The starting design was an antibody Fv modelled against the sulfur carrier protein ThiS, with its loops resting on the target's strands, an adjoining loop and helix, and the C-terminal tail. All structures here were computed, and each effect reflects how a prediction rated the interface rather than any measurement.

Target sequence: MRIQLNGEPYELPDGQNVAHLLERLELVGRRVAVELNLDIVPRSQHAATALKDGDQVEVVHAIGGG

Starting design: VH: EVQLVQSGAEVKKPGSSVKVSCKASGGIFLDLLLSWVRQAPGQGLEWMGGIDPKDGETNYAQKFQGRVTITADESTSTAYMELSSLRSEDTAVYYCARLSDEDPYLMDSWGQGTLVTVSS VL: NFMLTQPHSVSESPGKTVTISCTRSSGGGRFKHIYWYQQRPGSAPTTVIYRKDVSFSGVPDRFSGSIDSSSNSASLTISGLKTEDEADYYCQSFDSSVRSIVFGGGTKLTVL

Predicted starting complex, target first:
């Protein structure tokens, strides 16, 4: 599938979720906000939130480096 | 479950500096995102800045850039906010707050506040 | 960077419903991250609403939030008003362009 990640095209396998995306970005354990189609995805919901073709995803550091 | 306990009230002269402490308990200190917010008497909440203790990175509101320094000491599980070149307008209650693990835009735990009075 | 504007004060009688608005100034992208805090006199703020319409743990169901992205506004609605609801209420958002937390000016709720 193809998503928009921070305004840029990004390819990942079909059926992956937000937690899989963060793993691919090497951000597991990092302090990030994830927004899916302009809504925040709470940390407890990352693994339960599937991604689909055309999704708009923003991954942002709230405080600190990034 | 995270608890934030701040240092006691302070009275300062104009031109001096103040350093307010915020001791955290009930969590792993390096995993906390910490923020500082002030409130002048009869006024609203004003965000000052924050720190990620894990990498020591800070982010300051533009209004306080150059006057505020936020630090963290893992060995004591304590964050500090230092405000320099104090003026009477800096009289306020200063709060530390934790940003949520669920939502890092949300302040989900607050310290009790520290009154800083700047009098000429 | 944007500002959040709230009415300075609102009042209503016990048992009634009040709505506190929070309007973002132009610029700053879509209006989507709104949090609400309650501050009783002499106390630190406490969280009332996180994520537009989700109440924080331990907050009565009579507190609710909404967002109207087309008007860049959000609302905190308190139904069945109680005298204990008398407090200052702040909306808060995040400005990603400057990586800053932004508070509204606050609204004093009086329960008459």
């Amino acid at each position: 599938m193809r998503i928009q990640l921070n305004g840029e095209p990004y390819e990942l396998p079909d059926g992956q979720n937000v937690a899989h995306l963060l793993e691919r970005l090497e951000l597991v354990g990092r302090r990030v906000a994830v927004e899916l189609n302009l809504d925040i995805v709470p940390r407890s919901q990352h693994a339960a939130t599937a991604l689909k073709d055309g999704d708009q995803v923003e991954v942002v550091h709230a405080i600190g480096g990034g | 479950e995270v608890q934030l306990v701040q240092s006691g009230a302070e009275v300062k002269k104009p031109g001096s500096s103040v350093k307010v402490s915020c001791k955290a308990s009930g969590g792993i200190f390096l995993d906390l995102l910490l923020s500082w917010v002030r409130q002048a008497p009869g006024q609203g909440l004003e965000w000052m800045g924050g720190i990620d203790p894990k990498d020591g990175e800070t982010n300051y509101a533009q209004k306080f850039q150059g006057r505020v320094t936020i630090t963290a000491d893992e060995s004591t599980s304590t964050a500090y906010m230092e405000l320099s070149s104090l003026r009477s307008e800096d009289t306020a209650v200063y709060y530390c707050a934790r940003l949520s693990d669920e939502d890092p835009y949300l302040m989900d735990s607050w310290g009790q506040g520290t009154l800083v009075t700047v009098s000429s | 960077n944007f500002m959040l504007t709230q009415p300075h004060s609102v009042s209503e009688s016990p048992g009634k419903t009040v709505t506190i608005s929070c309007t973002r100034s132009s610029g700053g992208g879509r209006f989507k991250h709104i949090y609400w805090y309650q501050q009783r006199p002499g106390s630190a703020p406490t969280t009332v609403i996180y994520r537009k319409d989700v109440s924080f743990s331990g907050v009565p169901d009579r507190f609710s939030g909404s967002i109207d992205s087309s008007s860049n506004s959000a609302s905190l609605t308190i139904s069945g008003l109680k005298t204990e609801d008398e407090a200052d209420y702040y909306c808060q958002s995040f400005d990603s362009s400057v990586r800053s937390i932004v508070f509204g000016g606050g609204t004093k709720l009086t329960v008459l």

Numbering runs sequentially along each chain. Heavy CDR3 spanned much of the site: heavy D101 formed a salt bridge with target R31, heavy E102 hydrogen-bonded to the helix at target R43 and S44, and heavy P104 and Y105 lay over target A33. Heavy Y105, light K32 and light H33 all made polar contacts with target E35. Along the tail, heavy L99 met target I63, and light R99 bonded to the backbone of target H61 and G64.

The first candidate, heavy N59Y, ranked worse than the start. This CDR2 asparagine had only grazed target I63, whereas tyrosine lay against both I63 and G64. Elsewhere, heavy D52 gained a salt bridge to target R31 and heavy D103 left target I40. Covering more of the tail was evidently not enough, and the start remained the current lead.

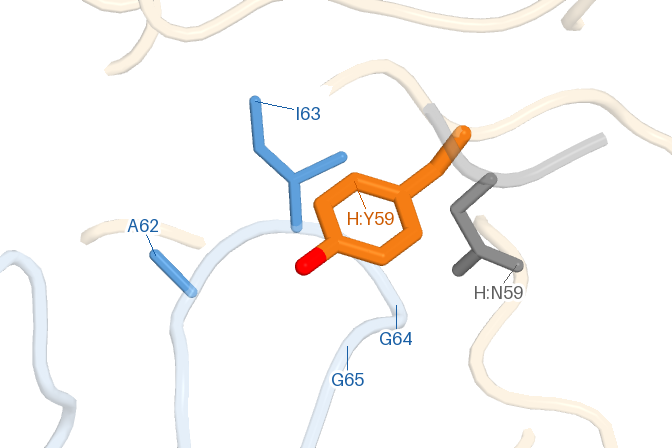
Heavy N59Y beside target A62, I63, G64 and G65, with the old side chain gray, the new one orange and target residues blue. Here and below, any dashes link polar atoms that lie close in one sampled model; only those that persist from model to model count as bonds in the text.

Heavy G50F/light R51V was computed to be unfavorable. In heavy CDR2, phenylalanine pressed against target I63, which glycine had scarcely reached, while the valine in light CDR2 kept the arginine's contact with target I40. Heavy Y105 lost its hydrogen bond to target E35. A ring in place of glycine may have disturbed the fit, but the two substitutions were not separated.

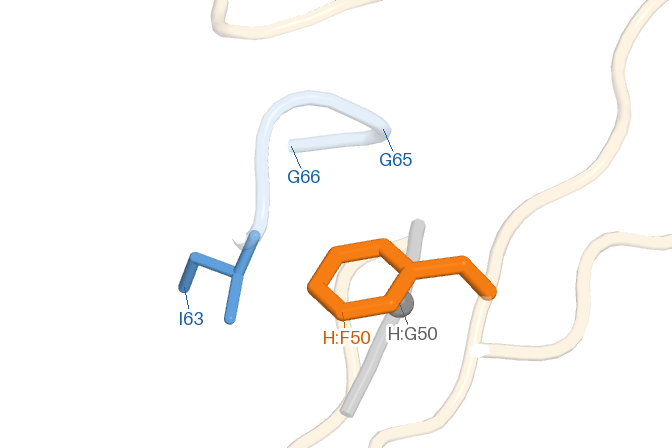
Heavy G50F with target I63, G65 and G66.

Light H33A gave a large predicted gain and became the current lead. The CDR1 histidine had hydrogen-bonded to target E35 and leaned on both E35 and I40. Alanine still met I40 and made a backbone hydrogen bond to E35. Heavy N59 and P104 gained contact with target I63 and V32, respectively, although heavy L99 and D103 lost contacts and heavy D101 lost its salt bridge. The smaller side chain probably let the Fv settle more comfortably against the strand carrying target E35.

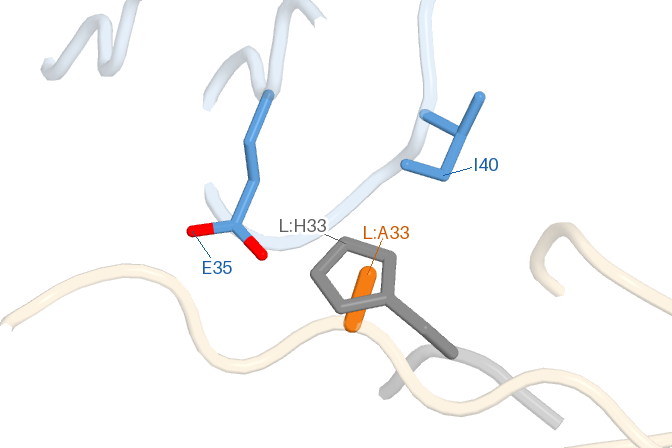
Light H33A with target E35 and I40.

Built on that lead, heavy D55N/P104E ranked far worse. Heavy position 55, in CDR2, lost its faint contact with the tail. In CDR3, proline had fitted against target R31, V32, A33 and A62; glutamate gave up A33 and bonded to the A62 backbone. A flexible, charged residue plausibly suited this largely nonpolar patch less than a rigid ring did, though the pairing left the blame uncertain.

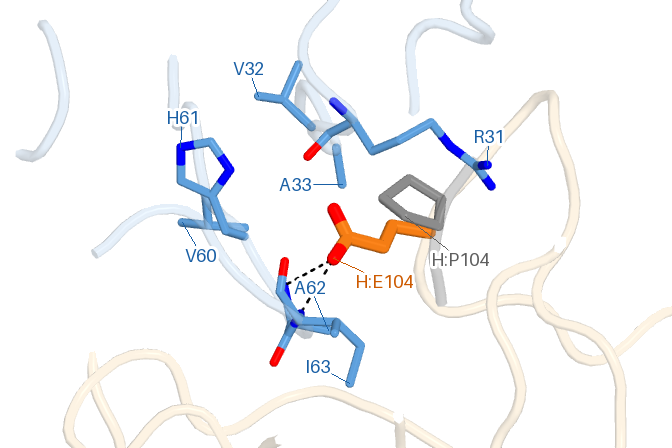
Heavy P104E among target R31 to A33 and V60 to I63.

A large predicted loss followed light Y35V. The CDR1 tyrosine had only brushed target I40, and valine made no lasting contact. The contacts of heavy N59 with target I63 and heavy P104 with target V32 also disappeared, while others formed. So little direct contact could hardly explain the result, which suggested that the tyrosine helped support the surrounding loops.

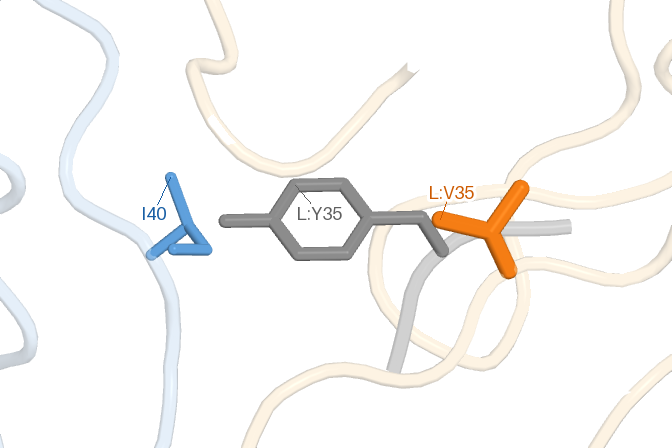
Light Y35V with target I40.

Light S55R ranked worse than the current lead. Neither serine nor arginine at this CDR2 position engaged the target steadily. At a distance, heavy W47 left target I63, and heavy Y105 traded contact with target V60 for a hydrogen bond to E35. The effect appeared indirect, and the contacts did not clearly explain it.

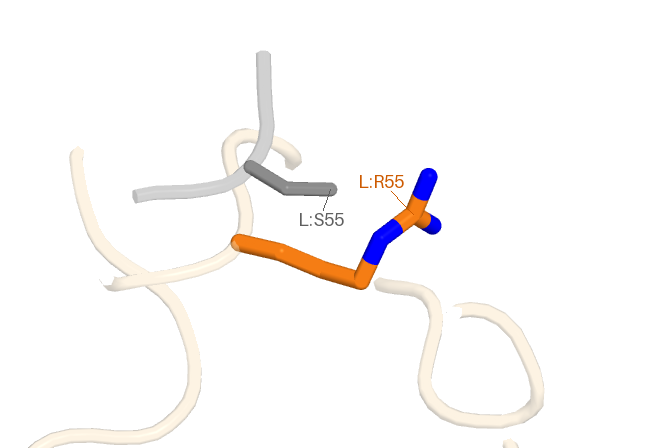
Light S55R, with no target residue near enough to draw.

Heavy N59L/light F31M was computed to be strongly unfavorable. Leucine kept the asparagine's contact with target I63. In the current lead, the light CDR1 phenylalanine had spread across target A33, V34, E35, I40, E58 and V60, but methionine merely skimmed L38. Losing a flat aromatic cover for the strands was a plausible cause, although the heavy substitution could also have contributed.

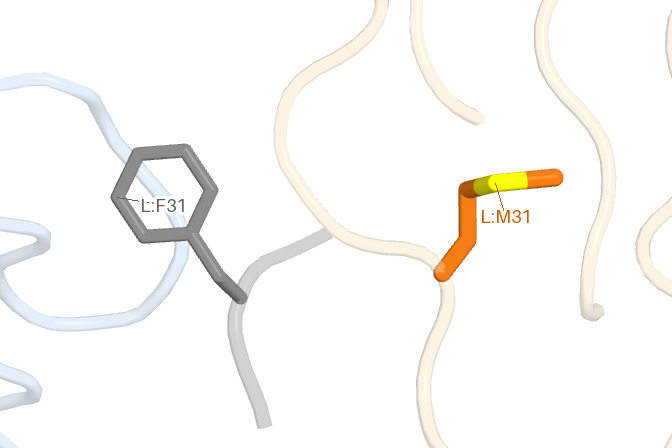
Light F31M, with the old binder laid onto the new pose and no target residue near enough to draw.

Heavy D55Y/light I101F ranked better, and both substitutions joined light H33A in the current lead. The aspartate had hovered near target G64 and G66, whereas tyrosine lay against target R30, whose side chain can pair well with an aromatic ring. In light CDR3, phenylalanine met target A62 where isoleucine had met I63. The pose shifted as well: heavy E57 gained a salt bridge to target R30, and heavy E57 and N59 bonded to the backbone of target G65 and A62, respectively. The predicted gain could have come from either ring or from the reseating they produced together.

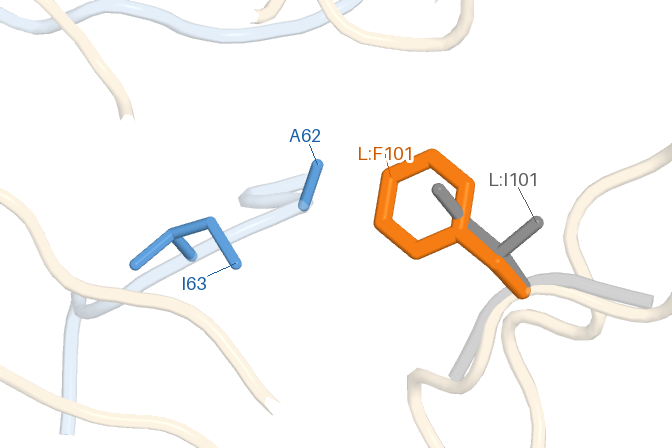
Light I101F with target A62 and I63.

Heavy D103F brought a large predicted loss against this lead. The CDR3 aspartate had rested on target I40, but phenylalanine contacted P42 instead. Heavy P104 lost target V32, and heavy N59 lost its hydrogen bonds to the backbone of target A62 and G64. The bulky ring seemed to displace CDR3, with consequences reaching as far as the tail.

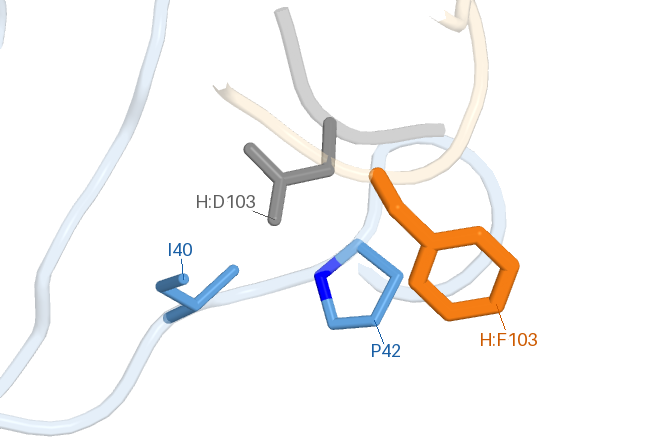
Heavy D103F with target I40 and P42.

Heavy G50W/Y55F ranked far worse. Phenylalanine preserved the tyrosine's contact with target R30, and tryptophan lay against target A62 and I63, where glycine had made little contact. Heavy E57 and N59, however, lost hydrogen bonds to the tail backbone. Both candidates with a large ring at heavy position 50 had now fared poorly, consistent with crowding of the tail, though neither tested that position alone.

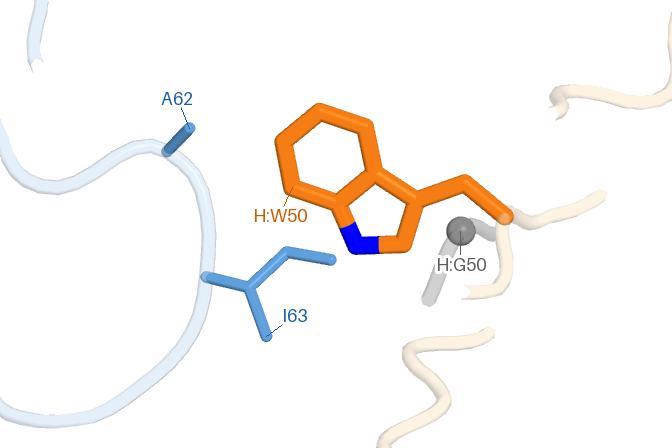
Heavy G50W with target A62 and I63.

Light R30M left the ranking essentially unchanged and was not kept. Arginine and methionine both rested against target L38, suggesting that this CDR1 contact relied on a long nonpolar stretch of side chain more than on charge.

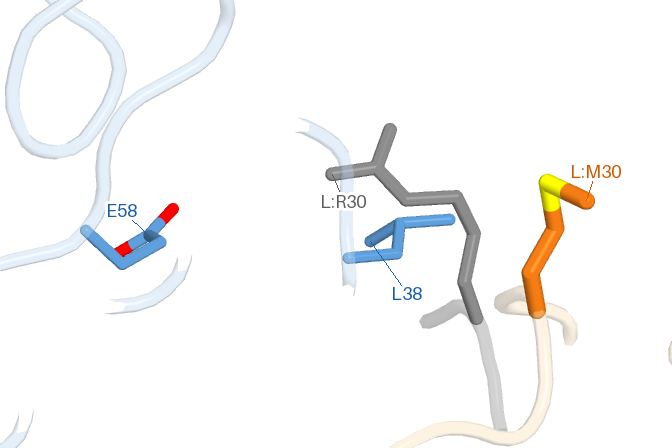
Light R30M with target L38 and E58.

Heavy Y55F/light R99I was computed to be about neutral, so the current lead stood. The heavy-chain ring stayed on target R30 without its hydroxyl. In light CDR3, isoleucine gave up the arginine's bonds to the backbone of target H61 and G64 and only grazed V60 to A62. Heavy N59 also lost its bond to target A62. Unless the substitutions offset one another, neither the hydroxyl nor these particular bonds mattered much.

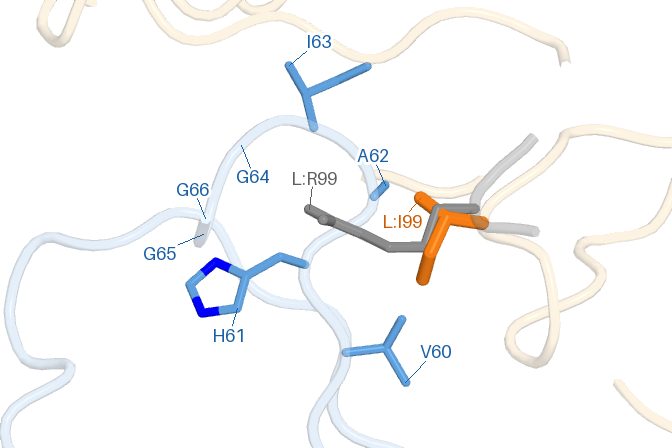
Light R99I alongside target V60 through G66.

Neither a predicted gain nor a loss came from light F101Y, and phenylalanine was retained. Both rings sat against target A62, so the added hydroxyl was apparently accommodated without contributing anything.

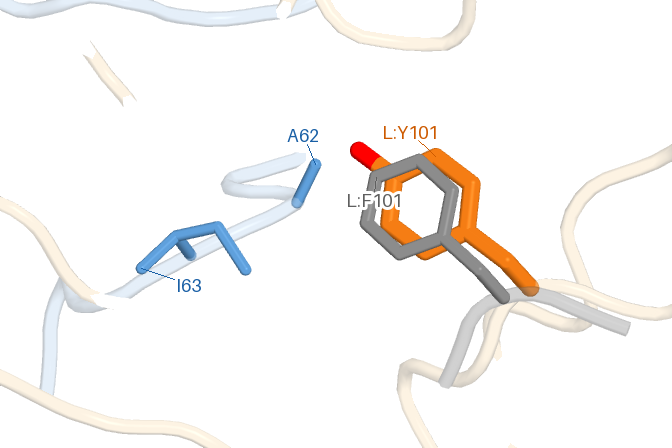
Light F101Y with target A62 and I63.

Light R51A ranked about level with the current lead and was not carried forward. In this pose the CDR2 arginine lay at the fringe of target I40 and P42, and alanine made no steady contact. Its length and charge both appeared dispensable.

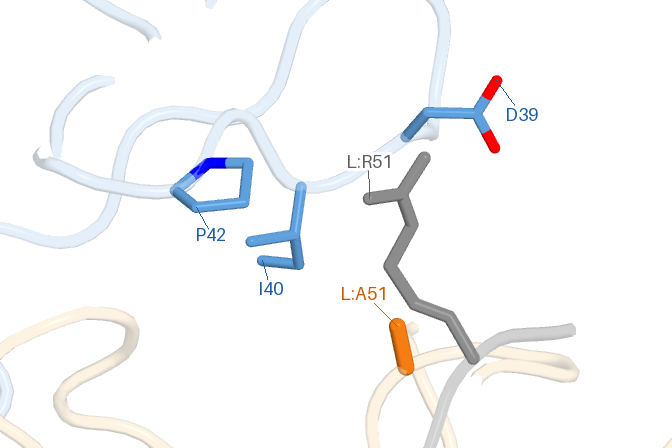
Light R51A with target D39, I40 and P42.

Heavy I51V made no appreciable computed difference, leaving the lead in place. Isoleucine and valine each made only glancing contact with target I63, so trimming this CDR2 side chain presumably removed little from the interface.

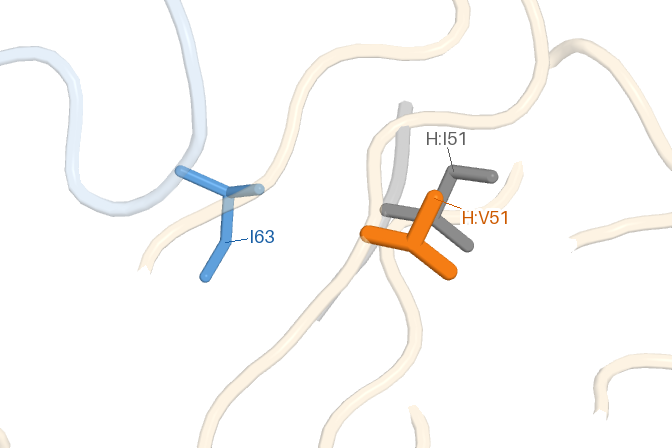
Heavy I51V with target I63.

Heavy D31I ranked about the same and was not adopted. Both CDR1 residues made a backbone hydrogen bond to target R31. A bond through the main chain can survive a change of side chain, which probably explained why a hydrophobic residue could replace an acidic one.

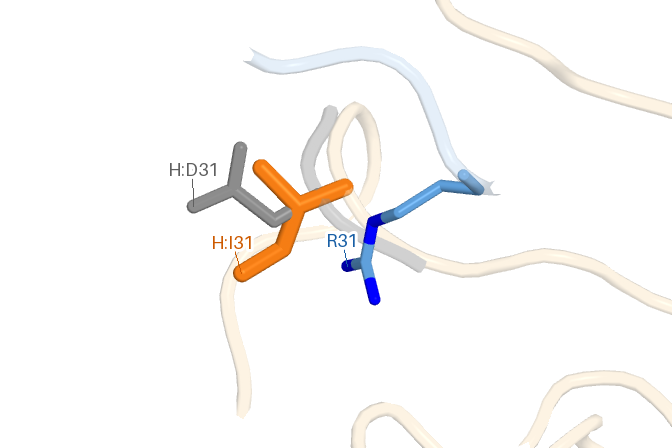
Heavy D31I with target R31.

The best design overall was heavy D55Y/light H33A/light I101F, which ranked far better than the start and had a confidently predicted interface.

Final design: VH: EVQLVQSGAEVKKPGSSVKVSCKASGGIFLDLLLSWVRQAPGQGLEWMGGIDPKYGETNYAQKFQGRVTITADESTSTAYMELSSLRSEDTAVYYCARLSDEDPYLMDSWGQGTLVTVSS VL: NFMLTQPHSVSESPGKTVTISCTRSSGGGRFKAIYWYQQRPGSAPTTVIYRKDVSFSGVPDRFSGSIDSSSNSASLTISGLKTEDEADYYCQSFDSSVRSFVFGGGTKLTVL

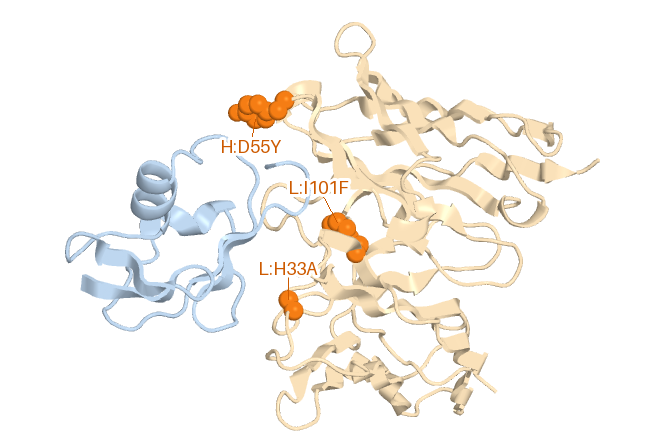
The whole final complex, with the target pale blue, the binder pale orange and the side chains that differ from the start as orange spheres.

Against ThiS, the predictions favored a binder that covered the nonpolar surface around target V32, A33, I40, V60 and A62 while supplying partners for the charges around it. In the best design, heavy P104 and Y105 and light F94 and F101 provided that cover with rigid or aromatic side chains. Acidic heavy E57 and D101 paired with target R30 and R31, and basic light K32 paired with target E35 and E58. Heavy E102 hydrogen-bonded to the helix, and the small amide of heavy N59 to the tail backbone.

The clearest predicted preference was for a small residue, alanine, over histidine at light position 33. Aromatic rings at heavy 55 and light 101 were favored as a pair, with phenylalanine or tyrosine apparently acceptable at either. Light 30 and 51 and heavy 31 and 51 tolerated the substitutions tried, as did light 99 within a pair.

The predictions argued against large rings at heavy 59 and 103, valine in place of light Y35, and arginine at light 55. On the less certain evidence of paired substitutions, they also favored keeping glycine at heavy 50, proline at heavy 104 and phenylalanine at light 31. Added bulk near the tail was best judged by the whole modelled interface, since a side chain could gain contact while the design ranked worse.